# Substitutions in a nanobody designed against an XkdX family protein

Target, an XkdX family protein: MTWIDLVRKYFPDANDKQCDFILWEKTAFPLVPAETVEKQLQEYQVMMFADRRSNRINKEAADE

Starting nanobody (VHH): QVQLQESGGGLVQPGGSLRLSCAASGSVSSIKKEGWYRQPPGKQREWVATISRSSGTLYADSVKGRFAISRDNAKNTVYLQMNDLKPEDTAVYYCNAVRNLRVSWGQGTQVTVSS

Modelled complex:
């Protein structure tokens, strides 16, 4: 499994350039082991979902 | 090549603060990532914090909310602001820089948190 494959496990729609960006900018790669990079990818994935939910809730409140 | 020089370590009481500095020289324009590791007495080196090229920051769970990493690009210097220090933060702190998948390390600076 490549580093790009590891990123795509959590961001399956990302192209190679997007995977590279996520790896370098959203994880401590290459300074930490793969297990830590994977944990950071999981945390980033969760943060992205929370962001989307928060934005949707705020929009619905404003419409009301 | 990148040369790194740490400073700002010392002795501090629990609850206190220190700011570490890491000045970079040499091929600094090709640095993609910088950070801090520490080595507590009798333990292996452990990752503390990183700052990405876009200034995104990541922290080890043990220091989240207490430590802050920042960078001054004009001075080629990375800082680690350490607040609410605890005895378990006692370690030699090393800065690092990533360039072409190679990691350069500083010589380290001692931080001792003791009453």
């Amino acid at each position: 499994m490549t580093w790009i494959d590891l990123v795509r496990k959590y961001f399956p729609d990302a192209n190679d350039k997007q995977c590279d960006f996520i790896l370098w900018e959203k994880t401590a790669f290459p300074l930490v082991p793969a297990e830590t990079v994977e944990k950071q990818l999981q945390e980033y994935q969760v943060m992205m979902f929370a962001d989307r939910r928060s934005n949707r809730i705020n929009k619905e409140a404003a419409d009301e | 090549q990148v040369q790194l020089q740490e400073s700002g370590g010392g002795l501090v009481q629990p609850g206190g603060s220190l700011r570490l500095s890491c000045a970079a020289s040499g091929s600094v324009s090709s640095i993609k990532k910088e950070g801090w590791y520490r080595q507590p007495p009798g333990k292996q080196r452990e990752w503390v914090a990183t700052i990405s090229r876009s200034s995104g920051t990541l922290y080890a769970d043990s220091v989240k909310g207490r430590f802050a990493i920042s960078r001054d690009n004009a001075k080629n210097t990375v800082y680690l602001q350490m607040n609410d220090l605890k005895p378990e933060d006692t370690a030699v702190y090393y800065c690092n820089a990533v360039r072409n998948l190679r990691v350069s390390w500083g010589q380290g600076t001692q931080v001792t948190v003791s009453s």

The target site combined helical residues, including Trp24, Glu25 and Lys26, with a largely nonpolar loop from Thr27 to Val32. Initially, binder Lys33 in CDR1 hydrogen-bonded to the target backbone, CDR2 met target Glu25, Thr27 and Ala28, and CDR3 covered target Trp24 and Phe29 to Leu31.

Numbering is sequential along each chain and follows no antibody scheme. All structures and binding effects came from computation, not measurement. Each candidate was compared with the template, the best design up to that point.

## 1. Positions 58, 101 and 103

With Leu58 to Met, Leu101 to Arg and Val103 to Pro in place, predicted binding rose. Met58 lay against target Lys26 and Thr27, where leucine had met Thr27 and Ala28. Arg101 kept target Trp24 and Phe29 but lost Pro30, and Pro103 stayed on target Leu31. Binder Lys33 gained a hydrogen bond to the backbone of target Leu23. The substitutions, whose effects were not separated, together formed the new template.

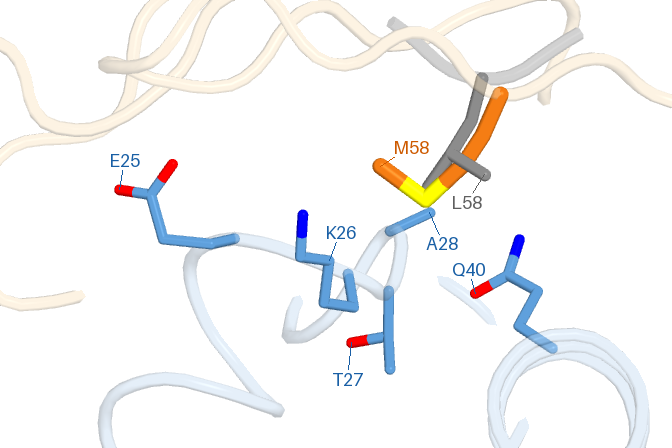
Leu58 to Met near target Lys26, Thr27 and Ala28, with the old side chain gray, the new one orange and target residues blue. Only one of the repeated predictions is pictured each time, with dashes for its possible hydrogen bonds; the text goes by what most predictions agree on, which may be fewer bonds.

## 2. Positions 53 and 103

Changing Arg53 to Glu and Pro103 to Thr hurt predicted binding severely. No reliable complex emerged. Arg53 had only grazed target Glu25, while Pro103 had rested on target Leu31. Repulsion between Glu53 and that glutamate may have contributed.

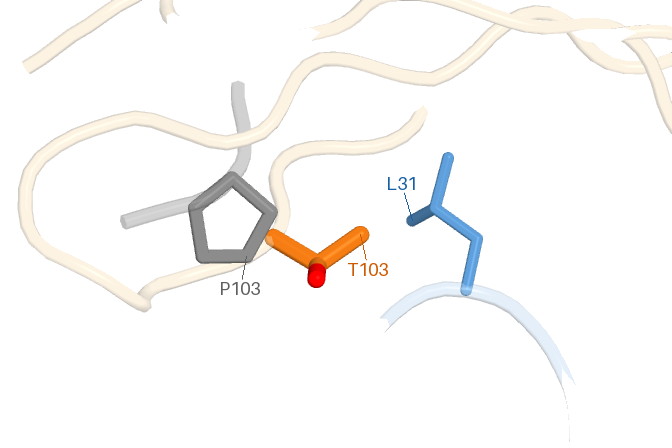
Pro103 to Thr beside target Leu31.

## 3. Positions 96 and 101

For Asn96 to Asp with Arg101 to Ile, the computed outcome was strongly negative. The binder could not be placed with confidence. Asp96 would have put a charge near nonpolar target Leu31, and branched Ile101 may not have reproduced arginine's contact with target Trp24 and Phe29.

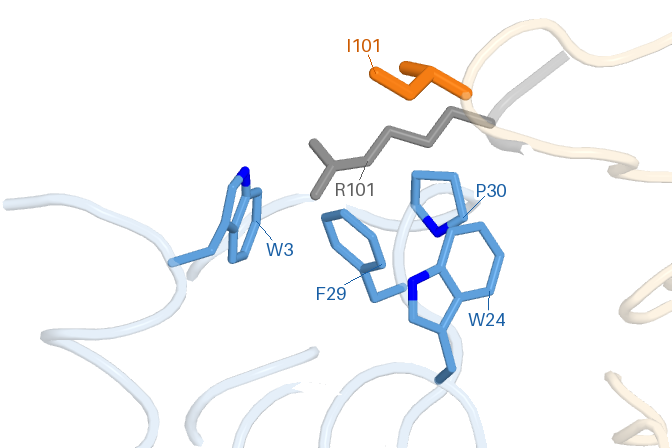
Arg101 to Ile near target Trp24, Phe29 and Pro30.

## 4. Positions 33, 58 and 98

According to the prediction, the candidate with Lys33 to His, Met58 to Leu and Val98 to Asn bound far worse than the template. Its geometry was uncertain. Lys33 had hydrogen-bonded to the backbone of target Leu23, Trp24, Thr27 and Phe29, which the shorter histidine probably could not match. Asn98 also brought a polar group where valine had covered target Trp24 and Pro30.

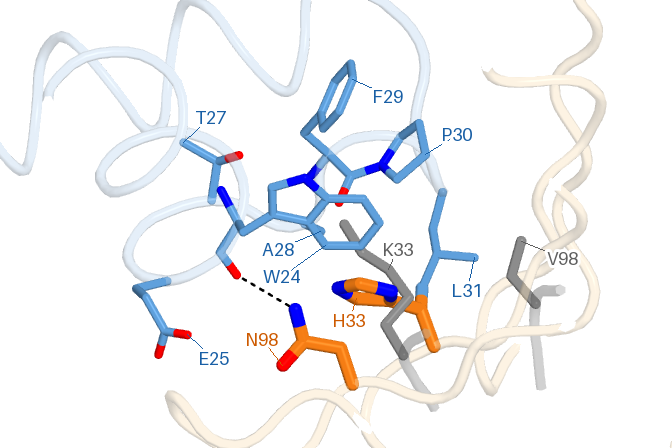
Lys33 to His and Val98 to Asn near target Trp24, Thr27, Phe29 and Pro30.

## 5. Positions 53, 54 and 101

After Arg53 to Ser, Ser54 to Lys and Arg101 to Ser, modelled binding remained essentially unchanged. Ser53 gained a hydrogen bond to target Glu25. Lys54 kept its backbone bond to that residue but traded serine's side-chain bond for packing against target Phe21 and Glu25. Ser101 lost hold of target Trp24 and Phe29. Gains and losses may have cancelled, and the template was retained.

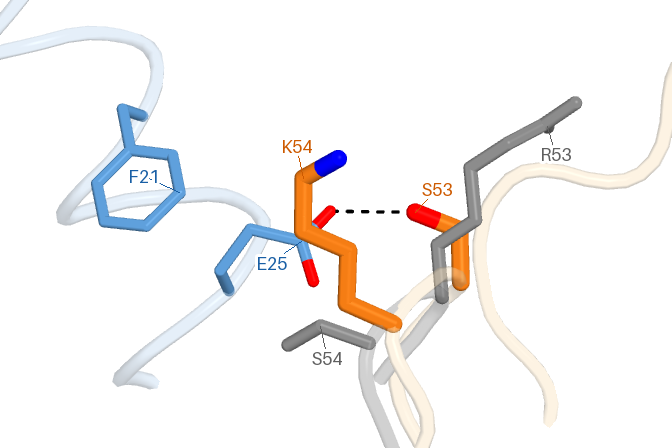
Ser54 to Lys and Arg53 to Ser beside target Phe21 and Glu25.

## 6. Positions 54 and 96

With Ser54 to Leu and Asn96 to Arg in place, predicted binding fell. Leu54 retained the backbone hydrogen bond to target Glu25 but lacked serine's hydroxyl. Arg96 made fuller contact with target Leu31, while binder Lys33 lost its bond to target Leu23. The added packing apparently did not offset the losses.

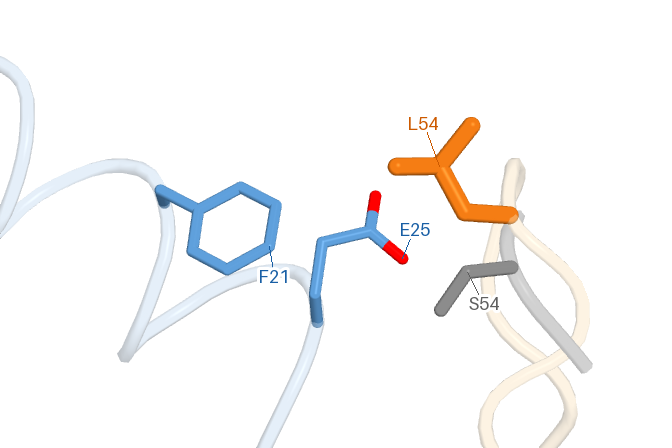
Ser54 to Leu beside target Phe21 and Glu25.

## 7. Positions 32 and 101

Changing Lys32 to Tyr and Arg101 to Ile hurt computed binding. Tyr32 leaned on target Trp24 as lysine had, but Ile101 made no lasting contact, and binder Lys33 again lost its bond to target Leu23. Ser101 had also disengaged without a net penalty, so the loss at 101 was an incomplete explanation.

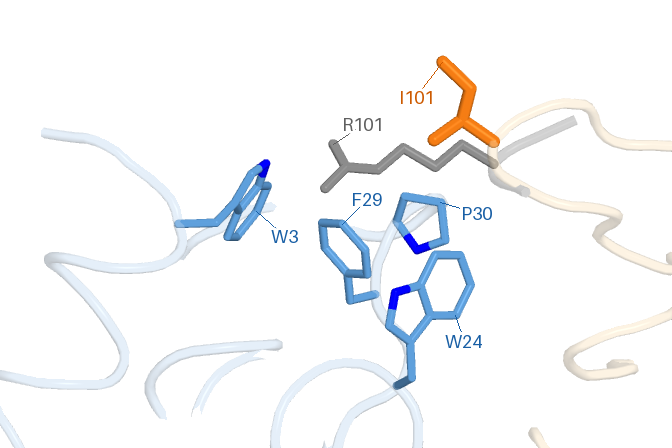
Arg101 to Ile with target Trp3, Trp24, Phe29 and Pro30.

## 8. Positions 53 and 96

For Arg53 to Tyr with Asn96 to Arg, the computed effect on binding was strongly negative. No dependable pose was found. The original residues had only brushed target Glu25 and Leu31, respectively, so their contacts did not explain so large a decline.

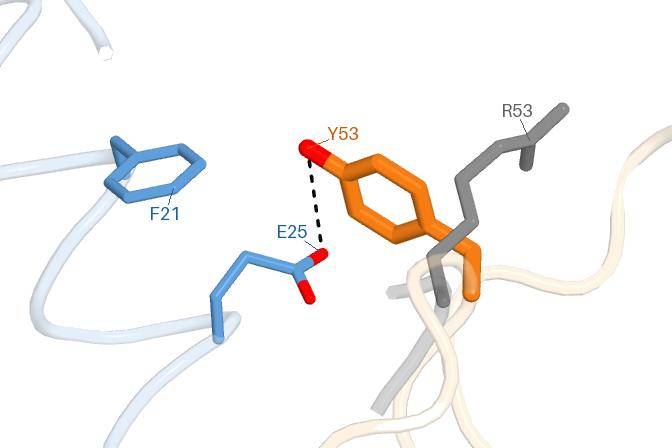
Arg53 to Tyr near target Phe21 and Glu25.

## 9. Positions 52 and 98

The candidate with Ser52 to Val and Val98 to Met was predicted to bind better than the template. Val52 gave up a hydrogen bond to target Glu25 but stayed against it. Met98 covered target Trp24 and Pro30 as valine had, its flexible chain perhaps fitting those rings more closely. Binder Arg101 gained a salt bridge with target Asp20, although binder Lys33 lost its bond to target Leu23. Both substitutions were carried forward.

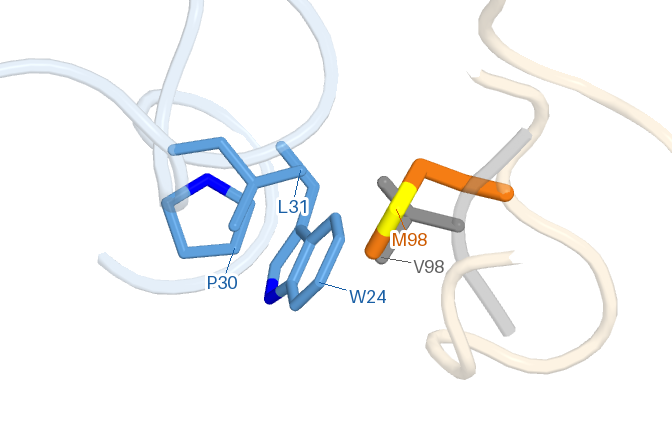
Val98 to Met near target Trp24, Pro30 and Leu31.

## 10. Positions 50 and 55

After Thr50 to Gly and Ser55 to Lys, modelled binding deteriorated sharply. Glycine, having no side chain, lost threonine's contact with target Ala28. Lys55 reached target Thr27 and Gln40, whereas serine had only skimmed Glu25 and Lys26. The binder shifted, and its Trp47 also left Ala28, suggesting poorer seating on the loop.

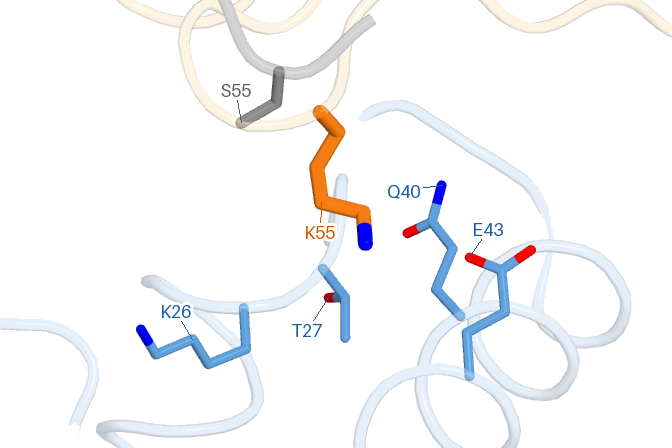
Ser55 to Lys near target Thr27 and Gln40, with the old binder superimposed on the new pose.

## 11. Positions 33, 58 and 101

With Lys33 to Ile, Met58 to His and Arg101 to Thr in place, predicted binding fell steeply. No trustworthy arrangement emerged. Isoleucine's side chain cannot donate hydrogen bonds to the target backbone, and threonine cannot form arginine's salt bridge with target Asp20. Either loss could have mattered, as could replacing methionine against target Lys26 and Thr27.

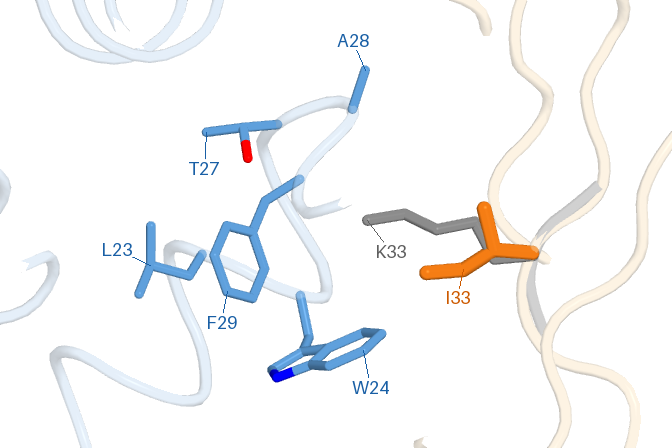
Lys33 to Ile near target Trp24, Thr27 and Phe29, with the candidate superimposed on the earlier pose.

## 12. Positions 33, 52 and 58

Changing Lys33 to Tyr, Val52 to Ser and Met58 to Leu greatly hurt computed binding. The binder's placement was unresolved. Ser52 and Leu58 had both been accommodated in the starting design, so the likeliest cause was the bulky ring replacing lysine's amino group at the target backbone.

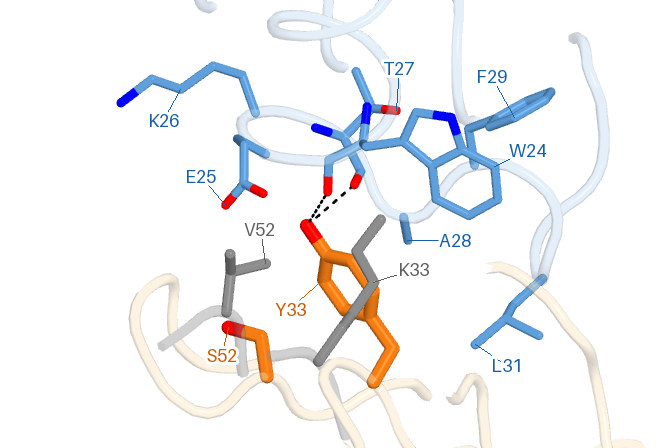
Lys33 to Tyr and Val52 to Ser near target Trp24, Glu25, Thr27 and Phe29.

## 13. Positions 50 and 55

For Thr50 to Leu with Ser55 to Glu, the computed outcome was negative. Glu55 formed a salt bridge with target Lys26, but the binder moved. Leu50 met target Thr27 instead of Ala28, which binder Lys33 and Trp47 also left. Leucine may have been too large for threonine's place.

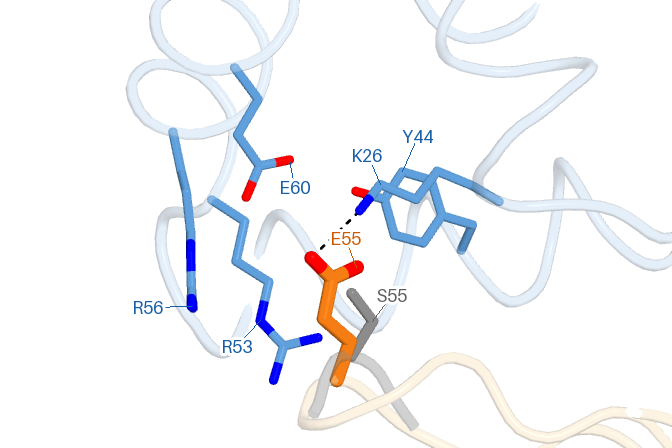
Ser55 to Glu near target Lys26 and Tyr44, with the old binder overlaid on the new pose.

## 14. Positions 33, 52 and 55

The candidate with Lys33 to Arg, Val52 to Ala and Ser55 to Arg was predicted to bind about as well as the template. Arg33 preserved lysine's bonds to the target backbone and extended them to Ala28. Arg55 gained contacts including a salt bridge with target Glu43, while Ala52 nearly lost target Glu25 and binder Met98 left target Pro30. The template was retained.

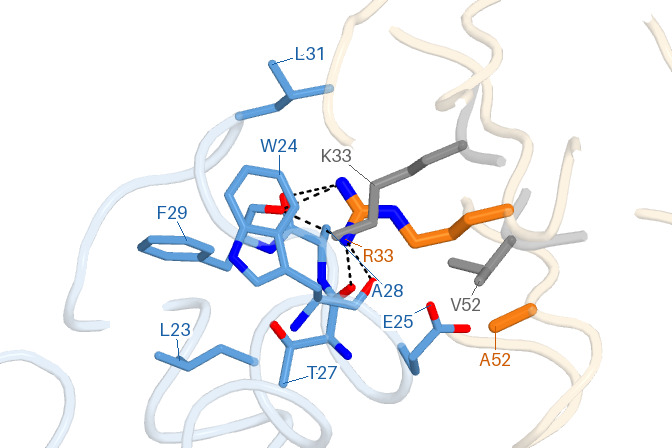
Lys33 to Arg and Val52 to Ala near target Trp24, Glu25, Ala28 and Phe29.

## 15. Positions 55, 100 and 101

After Ser55 to Gly, Asn100 to Gly and Arg101 to Leu, modelled binding improved. The restored Leu101 gave up the salt bridge with target Asp20 but covered target Trp24, Phe29 and Pro30, a nonpolar surface suited to leucine. Binder Lys32 and Lys33 regained packing against Trp24. The glycines made little or no contact and may have eased the loop conformations. This candidate became the template.

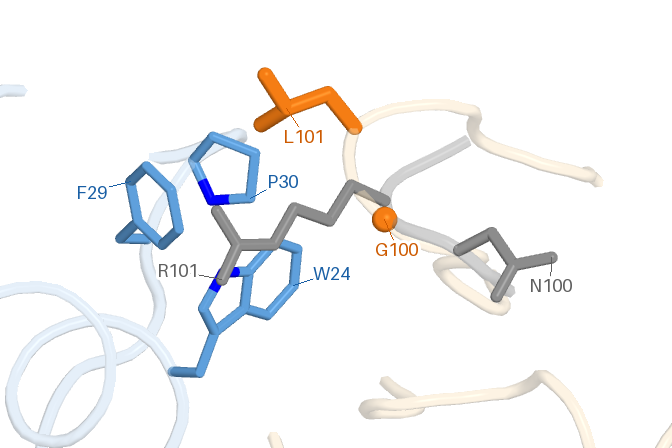
Arg101 to Leu and Asn100 to Gly near target Trp24, Phe29 and Pro30, with the old binder overlaid on the new pose.

## 16. Positions 33, 98 and 100

With Lys33 to Arg, Met98 to Thr and Gly100 to Ile in place, predicted binding fell sharply. Arg33 maintained the backbone bonds and Ile100 settled against target Trp24. However, Thr98 lost target Pro30 and Leu31, and binder Leu101 left target Trp24 and Phe29. Since Arg33 had been tolerated earlier, disrupted CDR3 packing was the likelier cause.

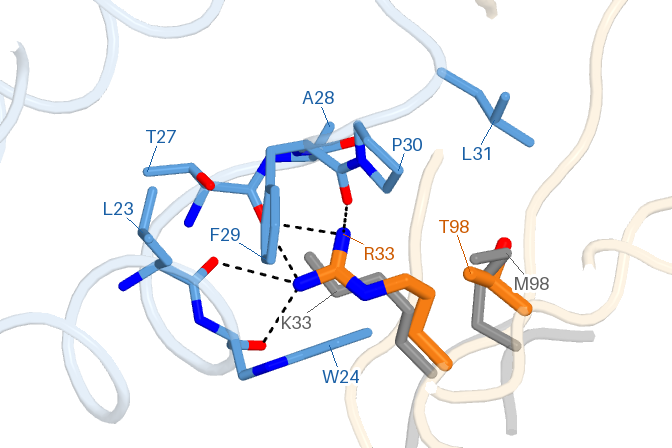
Lys33 to Arg and Met98 to Thr near target Trp24, Phe29, Pro30 and Leu31.

## Final design and target preferences

Candidate 15 was the best overall: QVQLQESGGGLVQPGGSLRLSCAASGSVSSIKKEGWYRQPPGKQREWVATIVRSGGTMYADSVKGRFAISRDNAKNTVYLQMNDLKPEDTAVYYCNAMRGLRPSWGQGTQVTVSS

It was predicted to bind far better than the starting design, from which it differed by Val52, Gly55, Met58, Met98, Gly100 and Pro103. Its interface was modelled with confidence.

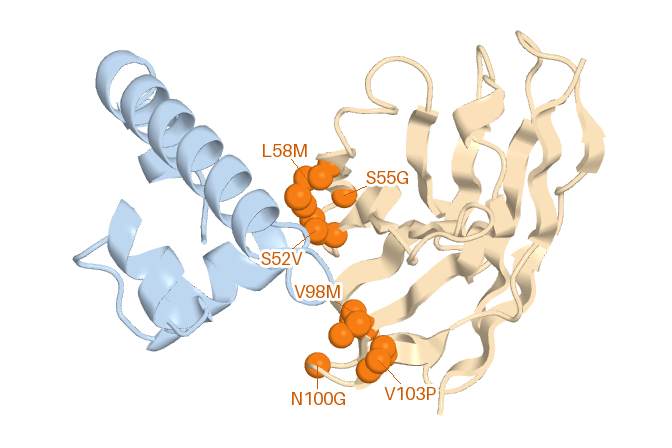
The final complex, with the target pale blue, the binder pale orange and side chains that differ from the start as orange spheres.

Because substitutions always came in groups, preferences at single positions remained inferences. The predictions favored a long, positively charged hydrogen-bond donor at binder position 33, lysine or possibly arginine, facing the target backbone between Leu23 and Phe29. They also favored nonpolar Met98 and Leu101 over target Trp24 and Phe29 to Leu31. In CDR2, the preferred set was modestly sized Thr50 on target Ala28, Val52 and hydrogen-bonding Ser54 at target Glu25, and flexible Met58 along target Lys26 to Ala28. Binder framework residues Tyr37, Trp47 and Trp105 supported the target loop, and binder Asp61 paired with target Lys39, although none was varied.

The predictions disfavored candidates with histidine, isoleucine or tyrosine at 33, small polar residues at 98, glycine or leucine at 50, or a charge at 96. New salt bridges from position 55 brought no net predicted gain in candidates that also lost packing on the target loop.